Ranking antibody Fv variants against peptide-methionine (R)-S-oxide reductase

The target is a eukaryotic peptide-methionine (R)-S-oxide reductase, an enzyme that repairs oxidized methionine. The site is mostly loops, with a few strand residues, and mixes aromatic and charged side chains.

Target sequence: MAAPGSVQKSEEEWRAVLSPEQFRILREKGTEPKFTGEYDKVFEEGVYNCSGCGTPLYKSTTKFDSGCGWPAFYEGLPGAINRSPDPDGRRTEITCAACGGHLGHVFKGEGHKVPTDERHCVNSVSVKLVPGKSTL

Starting Fv: VH: EVQLVQSGAEVKKPGASVKVSCKASGYTFTDSNFHWVRQAPGQGLEWIGGIFLDDGQTIYRRKFQGRVTMTADTSTSTVYMELSSLRSEDTAVYYCARGLGAYFAYWGQGTLVTVSS VL: DVQVTQSPSSLSASVGDRVTITCRSSQSITKWRGSSYLSWYLHKPGKAPQLLIYESSNRESGVPDRFSGSGSGTDFTLTISSLQPEDFATYYCMQGYGGPWTFGQGTKVEIK

The two are predicted to dock like this:
Amino acid sequence: MAAPGSVQKSEEEWRAVLSPEQFRILREKGTEPKFTGEYDKVFEEGVYNCSGCGTPLYKSTTKFDSGCGWPAFYEGLPGAINRSPDPDGRRTEITCAACGGHLGHVFKGEGHKVPTDERHCVNSVSVKLVPGKSTL
Amino acid sequence: EVQLVQSGAEVKKPGASVKVSCKASGYTFTDSNFHWVRQAPGQGLEWIGGIFLDDGQTIYRRKFQGRVTMTADTSTSTVYMELSSLRSEDTAVYYCARGLGAYFAYWGQGTLVTVSS
Amino acid sequence: DVQVTQSPSSLSASVGDRVTITCRSSQSITKWRGSSYLSWYLHKPGKAPQLLIYESSNRESGVPDRFSGSGSGTDFTLTISSLQPEDFATYYCMQGYGGPWTFGQGTKVEIK
């Protein structure tokens, strides 16, 4: 796993390697519309990497259907996810620990039938599924 | 335990509006999703729409688009459904339900709305 | 929009009978290699609907084990292995594949 903060690029460098939509979400903290993302209904085995820097973030085995219209995971890989409060204090942002790319938000205590009772709601654009590595 | 308690029965004239409330307790309200389902006399269950509190987005069944508005008040843990331009076929029992995954785990007791001249 | 169609619309049965109700969706609603976006509800007049089965086959807490759900893709069933007096009600399937959510038209299970 890449160390926290190990991937740093200038805004110009990020714009050169990210698509406009990836930049809007990963660097500008945008949100994809509910029920539209590539991975919303995908449960294929593999590992979801940060689409910006390639760092492994989530195992497919932690993906579950939250009914909320975004890909949801109940647990990230060790050290892969940073959490920070939004400025308004209502929601908790989750970011890639290596590059700081915006992933979405984490919600707790909703009563989901998963081990952590957490919902990491992640923009599909922020991650890339690498099939076939379910043993991580 | 999760409880959803709805406002009382309403009698309305055609053309009026009705606003039904649904107060949630016993669970984290602010990031949940809530749905409204109705049953007209002699009919089955019909989904009207839902409100997703994690971002405030609403999704309405097409036939109600333009006549229904769903809102929430987090300070009172209450969701609302307002249906305007009422017609006699809107006479029904209206239920709120809390979504969990792709299913409705918890339901309010229902609110009868009667539309008559 | 995904539509779901139940069969039959009504049936008559005696206490102790095995009852099977089917639900067909207009397109596959199965997760990739997983459970399905289908749930079953029991509804009696004057009462709120009650969740019986979630994700096509999982029994909700407190629901008797005579209720079971099965199926995948487009074809789903609810089975009551030995009908009890309290089971005379109307049953609905619902798909939750993403908005709009849709219910089947209902199956009324009557005594006799």
């Amino acid at each position: 796993m890449a160390a926290p903060g190990s991937v740093q690029k200038s805004e110009e460098e990020w714009r050169a390697v990210l698509s406009p939509e990836q930049f809007r979400i990963l660097r500008e903290k945008g949100t994809e519309p509910k029920f539209t993302g590539e991975y919303d209904k995908v449960f294929e085995e593999g590992v979801y990497n940060c689409s910006g820097c390639g760092t492994p973030l989530y195992k497919s085995t932690t993906k579950f259907d939250s009914g909320c219209g975004w890909p949801a995971f109940y647990e990230g890989l060790p050290g892969a996810i940073n959490r920070s409060p939004d400025p308004d204090g209502r929601r908790t942002e989750i970011t890639c620990a290596a590059c700081g790319g915006h992933l979405g938000h984490v919600f707790k205590g909703e009563g989901h039938k998963v081990p952590t009772d957490e919902r990491h709601c992640v923009n599909s654009v922020s991650v890339k599924l690498v099939p076939g590595k379910s043993t991580l | 335990e999760v409880q959803l308690v709805q406002s009382g029965a309403e009698v309305k004239k055609p053309g009026a509006s009705v606003k039904v409330s649904c107060k949630a307790s016993g669970y984290t309200f602010t990031d949940s999703n809530f749905h409204w389902v109705r049953q007209a006399p002699g009919q089955g269950l019909e989904w009207i729409g839902g409100i997703f509190l994690d971002d405030g987005q609403t999704i309405y069944r097409r036939k109600f688009q333009g006549r229904v508005t769903m809102t929430a008040d987090t300070s009172t843990s209450t969701v609302y459904m307002e249906l305007s331009s009422l017609r006699s076929e809107d006479t029904a029992v209206y239920y709120c339900a809390r979504g969990l995954g792709a299913y409705f785990a918890y339901w309010g007791q229902g609110t009868l709305v009667t539309v008559s001249s | 929009d995904v539509q779901v169609t139940q069969s039959p619309s009504s049936l008559s049965a005696s206490v102790g009978d095995r009852v099977t109700i089917t639900c067909r969706s207009s397109q596959s609603i199965t997760k990739w290699r997983g459970s399905s976006y289908l749930s079953w509800y029991l509804h009696k007049p004057g009462k709120a609907p009650q969740l019986l089965i979630y994700e096509s086959s999982n029994r909700e807490s407190g629901v008797p084990d005579r209720f079971s759900g099965s199926g995948s893709g487009t074809d789903f069933t609810l089975t009551i292995s030995s009908l009890q007096p309290e089971d005379f009600a109307t049953y609905y399937c619902m798909q939750g594949y993403g908005g709009p959510w849709t219910f089947g038209q209902g199956t009324k299970v009557e005594i006799k």

All structures and outcomes here come from computational prediction, and none has been checked by experiment. Numbering is sequential along each chain. Binder residues are labelled heavy or light, and all others belong to the target. Each trial is compared with the parent sequence, meaning the best design so far.

1. The edits are heavy Q57→E + heavy L100→K. In the parent sequence, the CDR-H2 glutamine rests against target K34, and the CDR-H3 leucine covers G111 and H112. The predicted effect on binding is strongly negative. The variant has no reliable pose, so its contacts cannot be read. Putting a charge where leucine packs may be costly, but the two edits cannot be separated.

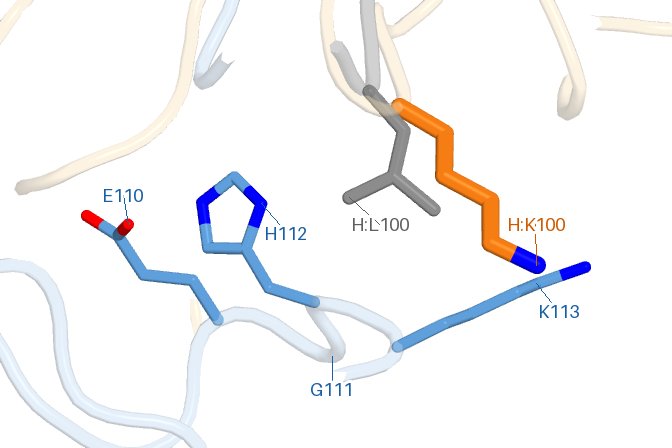
Heavy L100→K laid onto the parent's pose near target E110, G111, H112 and K113, with the old side chain gray, the new one orange and target residues blue. Dashes in these pictures mark polar contacts in a single prediction; the discussion ignores those that don't recur across predictions.

2. Light K31→I replaces a CDR-L1 lysine that lies against target F43 and D65. Following this edit, the Fv is expected to bind less tightly. It cannot be placed on the target with confidence. Losing a positive charge near D65 is one possible cause, though no contacts are available to confirm it.

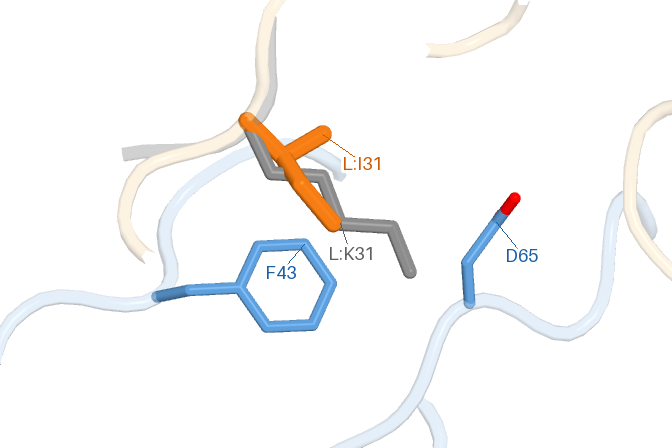
Light K31→I beside target F43 and D65.

3. Light Y97→E changes a CDR-L3 tyrosine that leans on target K41 and hydrogen-bonds to it through the backbone. The prediction is a large regression from the parent sequence, with no dependable pose. Glutamate might look like a natural partner for lysine, but it probably cannot replace the ring's broad packing surface.

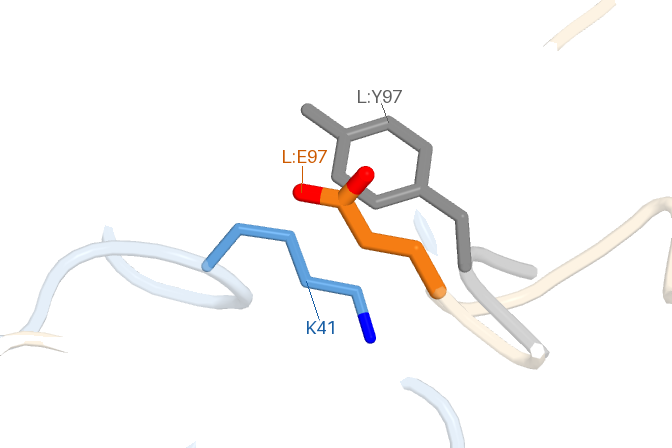
Light Y97→E beside target K41.

4. Heavy G101→H adds a side chain in CDR-H3, where glycine makes a backbone-to-backbone hydrogen bond with target S66. Once it is introduced, the modelled interaction weakens sharply, and the binding geometry is uncertain. With the two backbones so close, there is plausibly no room for a ring.

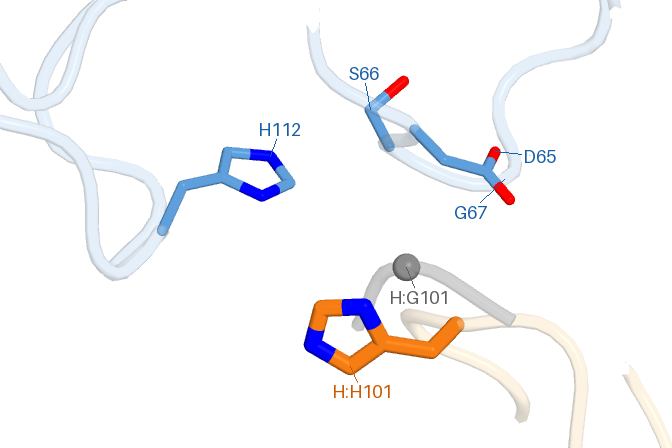
Heavy G101→H near target D65, S66, G67 and H112.

5. Heavy A102→I enlarges the next CDR-H3 residue, which only grazes target D65 and G67. Taken on its own, the edit appears to disfavor binding in the prediction. No trustworthy pose emerges, so crowding by the branched side chain is only a guess. The starting Fv remains the parent sequence.

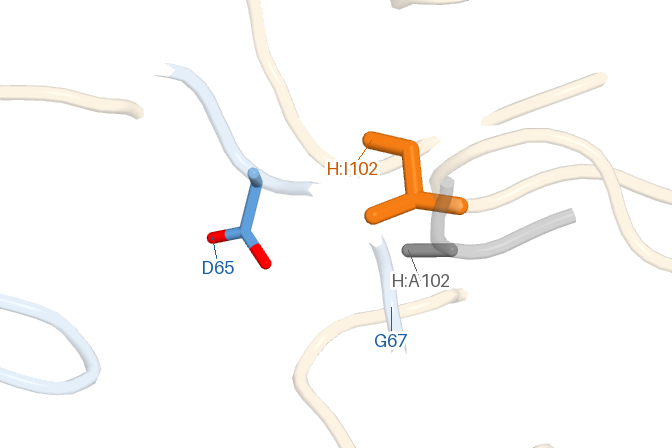
Heavy A102→I near target D65 and G67.

6. Light G99→I alters a CDR-L3 glycine that has no consistent contact with the target. The computed effect on binding is strongly positive. The isoleucine packs against target F35, and the backbone of heavy A102 gains a hydrogen bond to D65. Covering more of an aromatic ring with a nonpolar side chain likely explains the gain. The edit is carried forward.

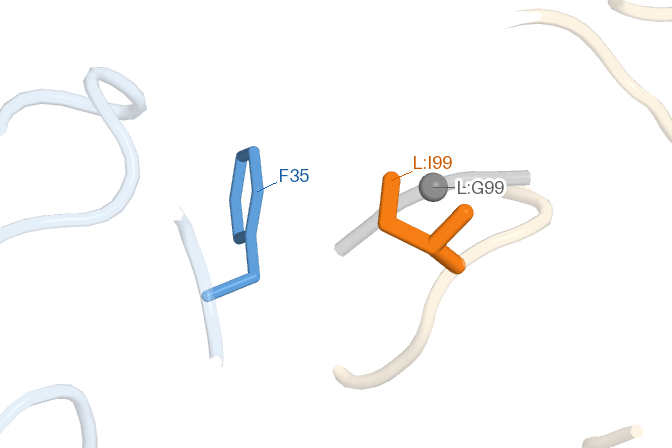
Light G99→I beside target F35.

7. Heavy D31→S replaces a CDR-H1 aspartate that forms a salt bridge with target R90, touches F107 and makes a backbone hydrogen bond to R119. Following this edit, the Fv is predicted to bind more tightly. Serine gives up the salt bridge, keeps the other two contacts, and both touches and hydrogen-bonds to E110. Heavy L100 loses contact with G111. In the starting pose the aspartate sits close to E110, so trading repulsion for a hydrogen bond probably outweighs the lost bridge. The serine joins the parent sequence.

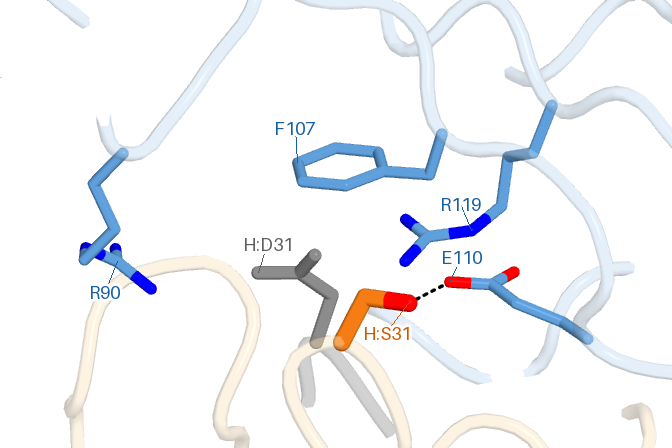
Heavy D31→S among target R90, F107, E110 and R119.

8. The edits are light K31→I + light Y37→D, both in CDR-L1. The lysine contacts target F43 and D65, while the tyrosine, in the current parent sequence, rests on K41. The pair is a predicted improvement. Isoleucine keeps both of the lysine's contacts, and aspartate forms a salt bridge with K41, despite lying near the like-charged D65. The backbone hydrogen bond to K41 shifts from light Y97 to light G96, and heavy A102 loses its bond to D65. Since light K31→I alone does worse in trial 2, the salt bridge is the likelier source of the gain. However, the parent differs and the aspartate is never tried alone. Both edits are kept.

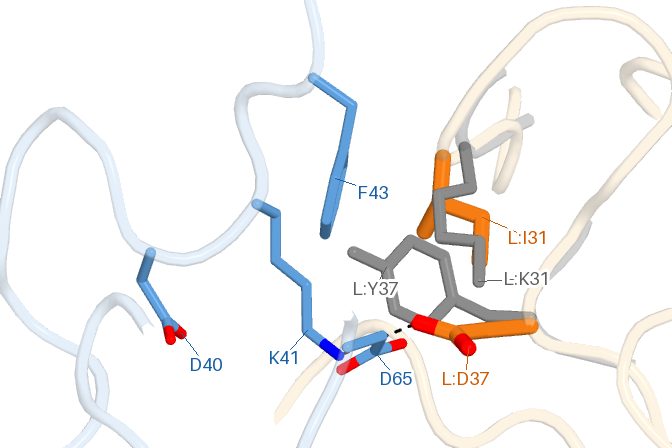
Light K31→I + light Y37→D near target D40, K41, F43 and D65.

9. The edits are heavy S31→K + heavy D54→E. The serine contacts target F107, E110 and R119. The CDR-H2 aspartate bridges K34 and R119, touches F107 and hydrogen-bonds to R91 through its backbone. With both introduced, the modelled interaction weakens greatly. Lysine swaps the serine's contacts for a hydrogen bond to the K108 backbone. Glutamate keeps both salt bridges but comes close to E110. Three other contacts go: heavy T28 with G109, heavy D55 with W70 and heavy G101 with S66. The longer side chains may displace the loops, though neither can be blamed alone.

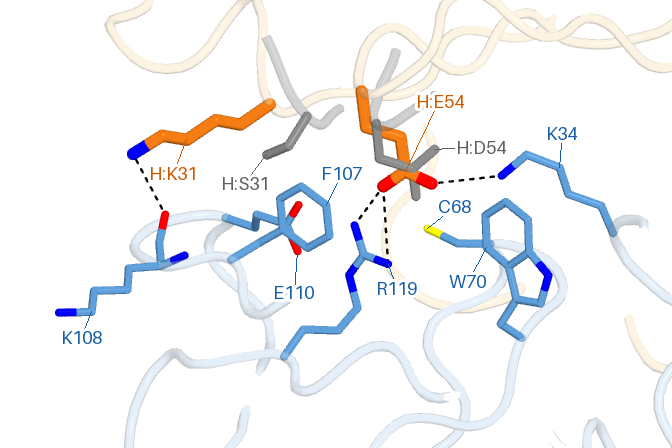
Heavy S31→K + heavy D54→E among target K34, F107, K108, E110 and R119.

10. Light I99→L exchanges the isoleucine on target F35 for its isomer. By itself, the edit appears binding-neutral in the prediction. Leucine meets the same ring, which suggests that nonpolar bulk matters more here than the branching pattern. The parent sequence keeps isoleucine.

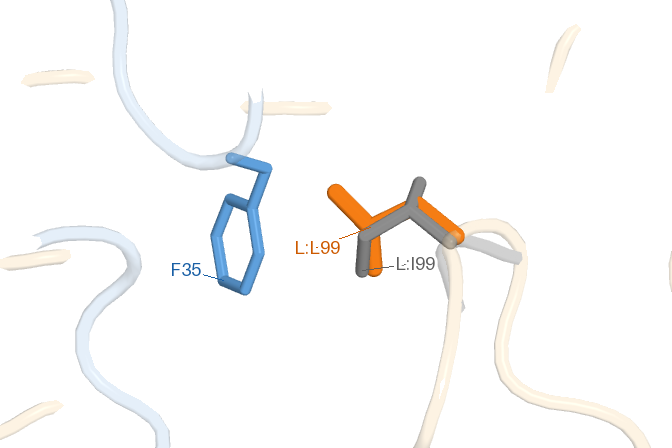
Light I99→L beside target F35.

11. Heavy D54→A removes the carboxylate that pairs with target K34 and R119. The predicted effect on binding is negative. Alanine retains the F107 contact and the backbone bond to R91, but both salt bridges disappear, as does the heavy T28 bond to G109. Heavy D55 now pairs with K34 and heavy I59 packs against that lysine, apparently too little to replace one acid serving two basic residues.

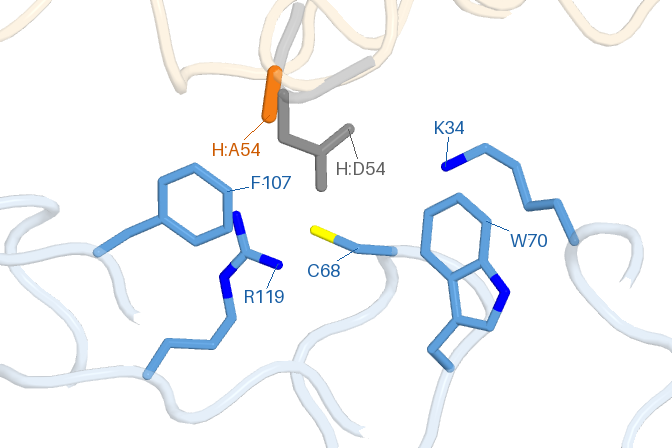
Heavy D54→A among target K34, C68, W70, F107 and R119.

12. Heavy S31→R replaces the serine that touches target F107 and hydrogen-bonds to E110 and R119. After this edit, the Fv is expected to bind less tightly. Arginine still touches F107 and reaches the R90 backbone, but both of the serine's hydrogen bonds are lost, along with that from heavy T28 to G109. No salt bridge to E110 forms, so a short polar group seems to fit better than a long positive one.

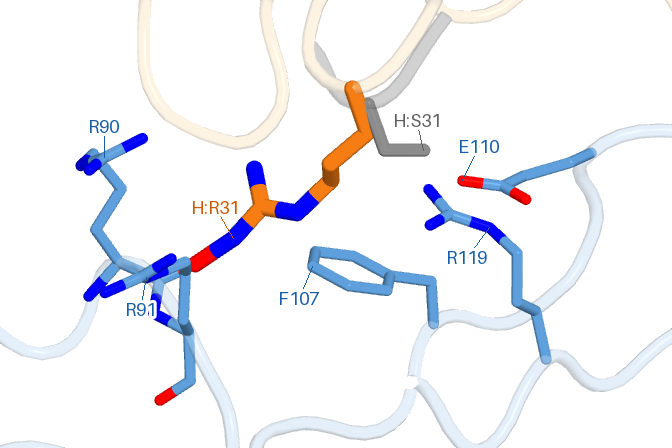
Heavy S31→R among target R90, R91, F107, E110 and R119.

13. Heavy D54→Q puts a longer, neutral amide in place of the aspartate bridging target K34 and R119. The computed result is a large regression from the parent sequence. Glutamine contacts W70 and F107 and hydrogen-bonds to R119, while its backbone bonds to R90 instead of R91. Both salt bridges are lost, although heavy D55 picks up K34. The drop is larger than with alanine, which suggests that extra length adds to the cost of losing the charge.

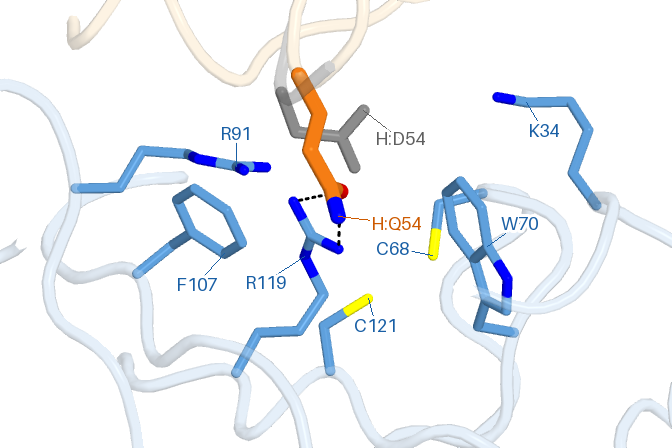
Heavy D54→Q among target K34, W70, R91, F107 and R119.

14. The edits are heavy L100→F + light I31→M. The leucine lies on target G111 and H112, and the isoleucine on F43 and D65. Once they are introduced, the predicted interaction weakens markedly. Phenylalanine keeps the leucine's partners, methionine touches K41 and F43 but leaves D65, and light W101 gains contact with F35. These modest changes do not explain so large a drop, and neither edit is tested alone.

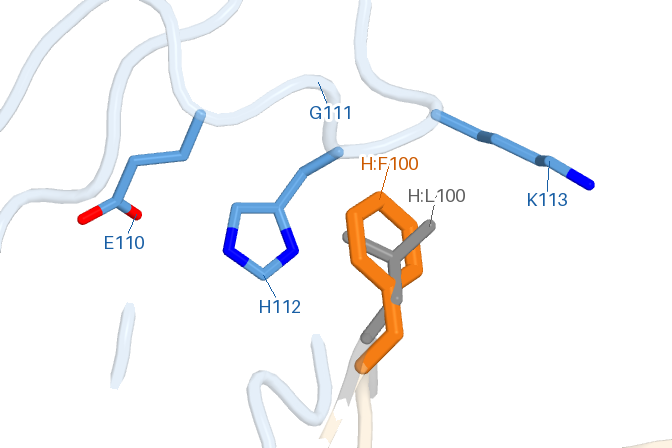
Heavy L100→F near target E110, G111, H112 and K113.

The best design overall is the one from trial 8, carrying heavy D31→S + light K31→I + light Y37→D + light G99→I. It ranks far above the start, and its interface is predicted with confidence.

Final Fv: VH: EVQLVQSGAEVKKPGASVKVSCKASGYTFTSSNFHWVRQAPGQGLEWIGGIFLDDGQTIYRRKFQGRVTMTADTSTSTVYMELSSLRSEDTAVYYCARGLGAYFAYWGQGTLVTVSS VL: DVQVTQSPSSLSASVGDRVTITCRSSQSITIWRGSSDLSWYLHKPGKAPQLLIYESSNRESGVPDRFSGSGSGTDFTLTISSLQPEDFATYYCMQGYGIPWTFGQGTKVEIK

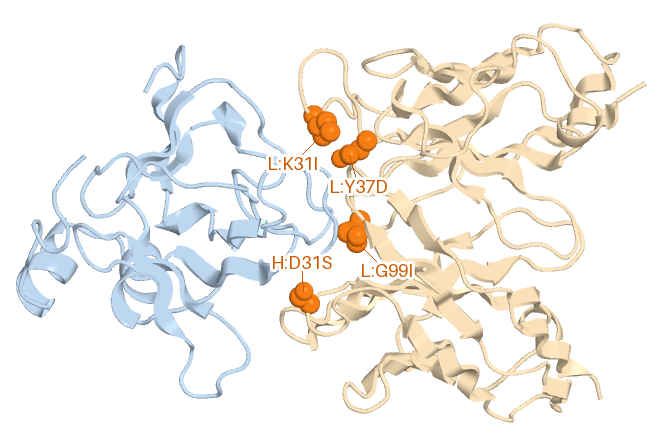
The final complex, with the target pale blue, the binder pale orange and the side chains that differ from the start as orange spheres.

So what does this target want? The predictions favor nonpolar cover for its aromatic residues. Target F35 takes isoleucine or leucine at light 99, alongside heavy F52 and heavy I59. Target F43 is covered by light W32 and light I31, although that isoleucine is favored only in the company of light D37.

They also favor well-placed acids opposite its basic residues: heavy D54 for K34 and R119, light D37 for K41, and the unvaried light E60 for K113. At heavy 31, beside target E110, small neutral serine does better than aspartate or arginine.

Keep glycine at heavy 101, alanine at heavy 102 and tyrosine at light 97. Leucine is the safest choice at heavy 100, though its replacements are tried only in pairs. The predictions argue against neutralizing or lengthening heavy D54, adding bulk where CDR-H3 approaches target D65 to G67, and adding a charge simply because an opposite one is nearby.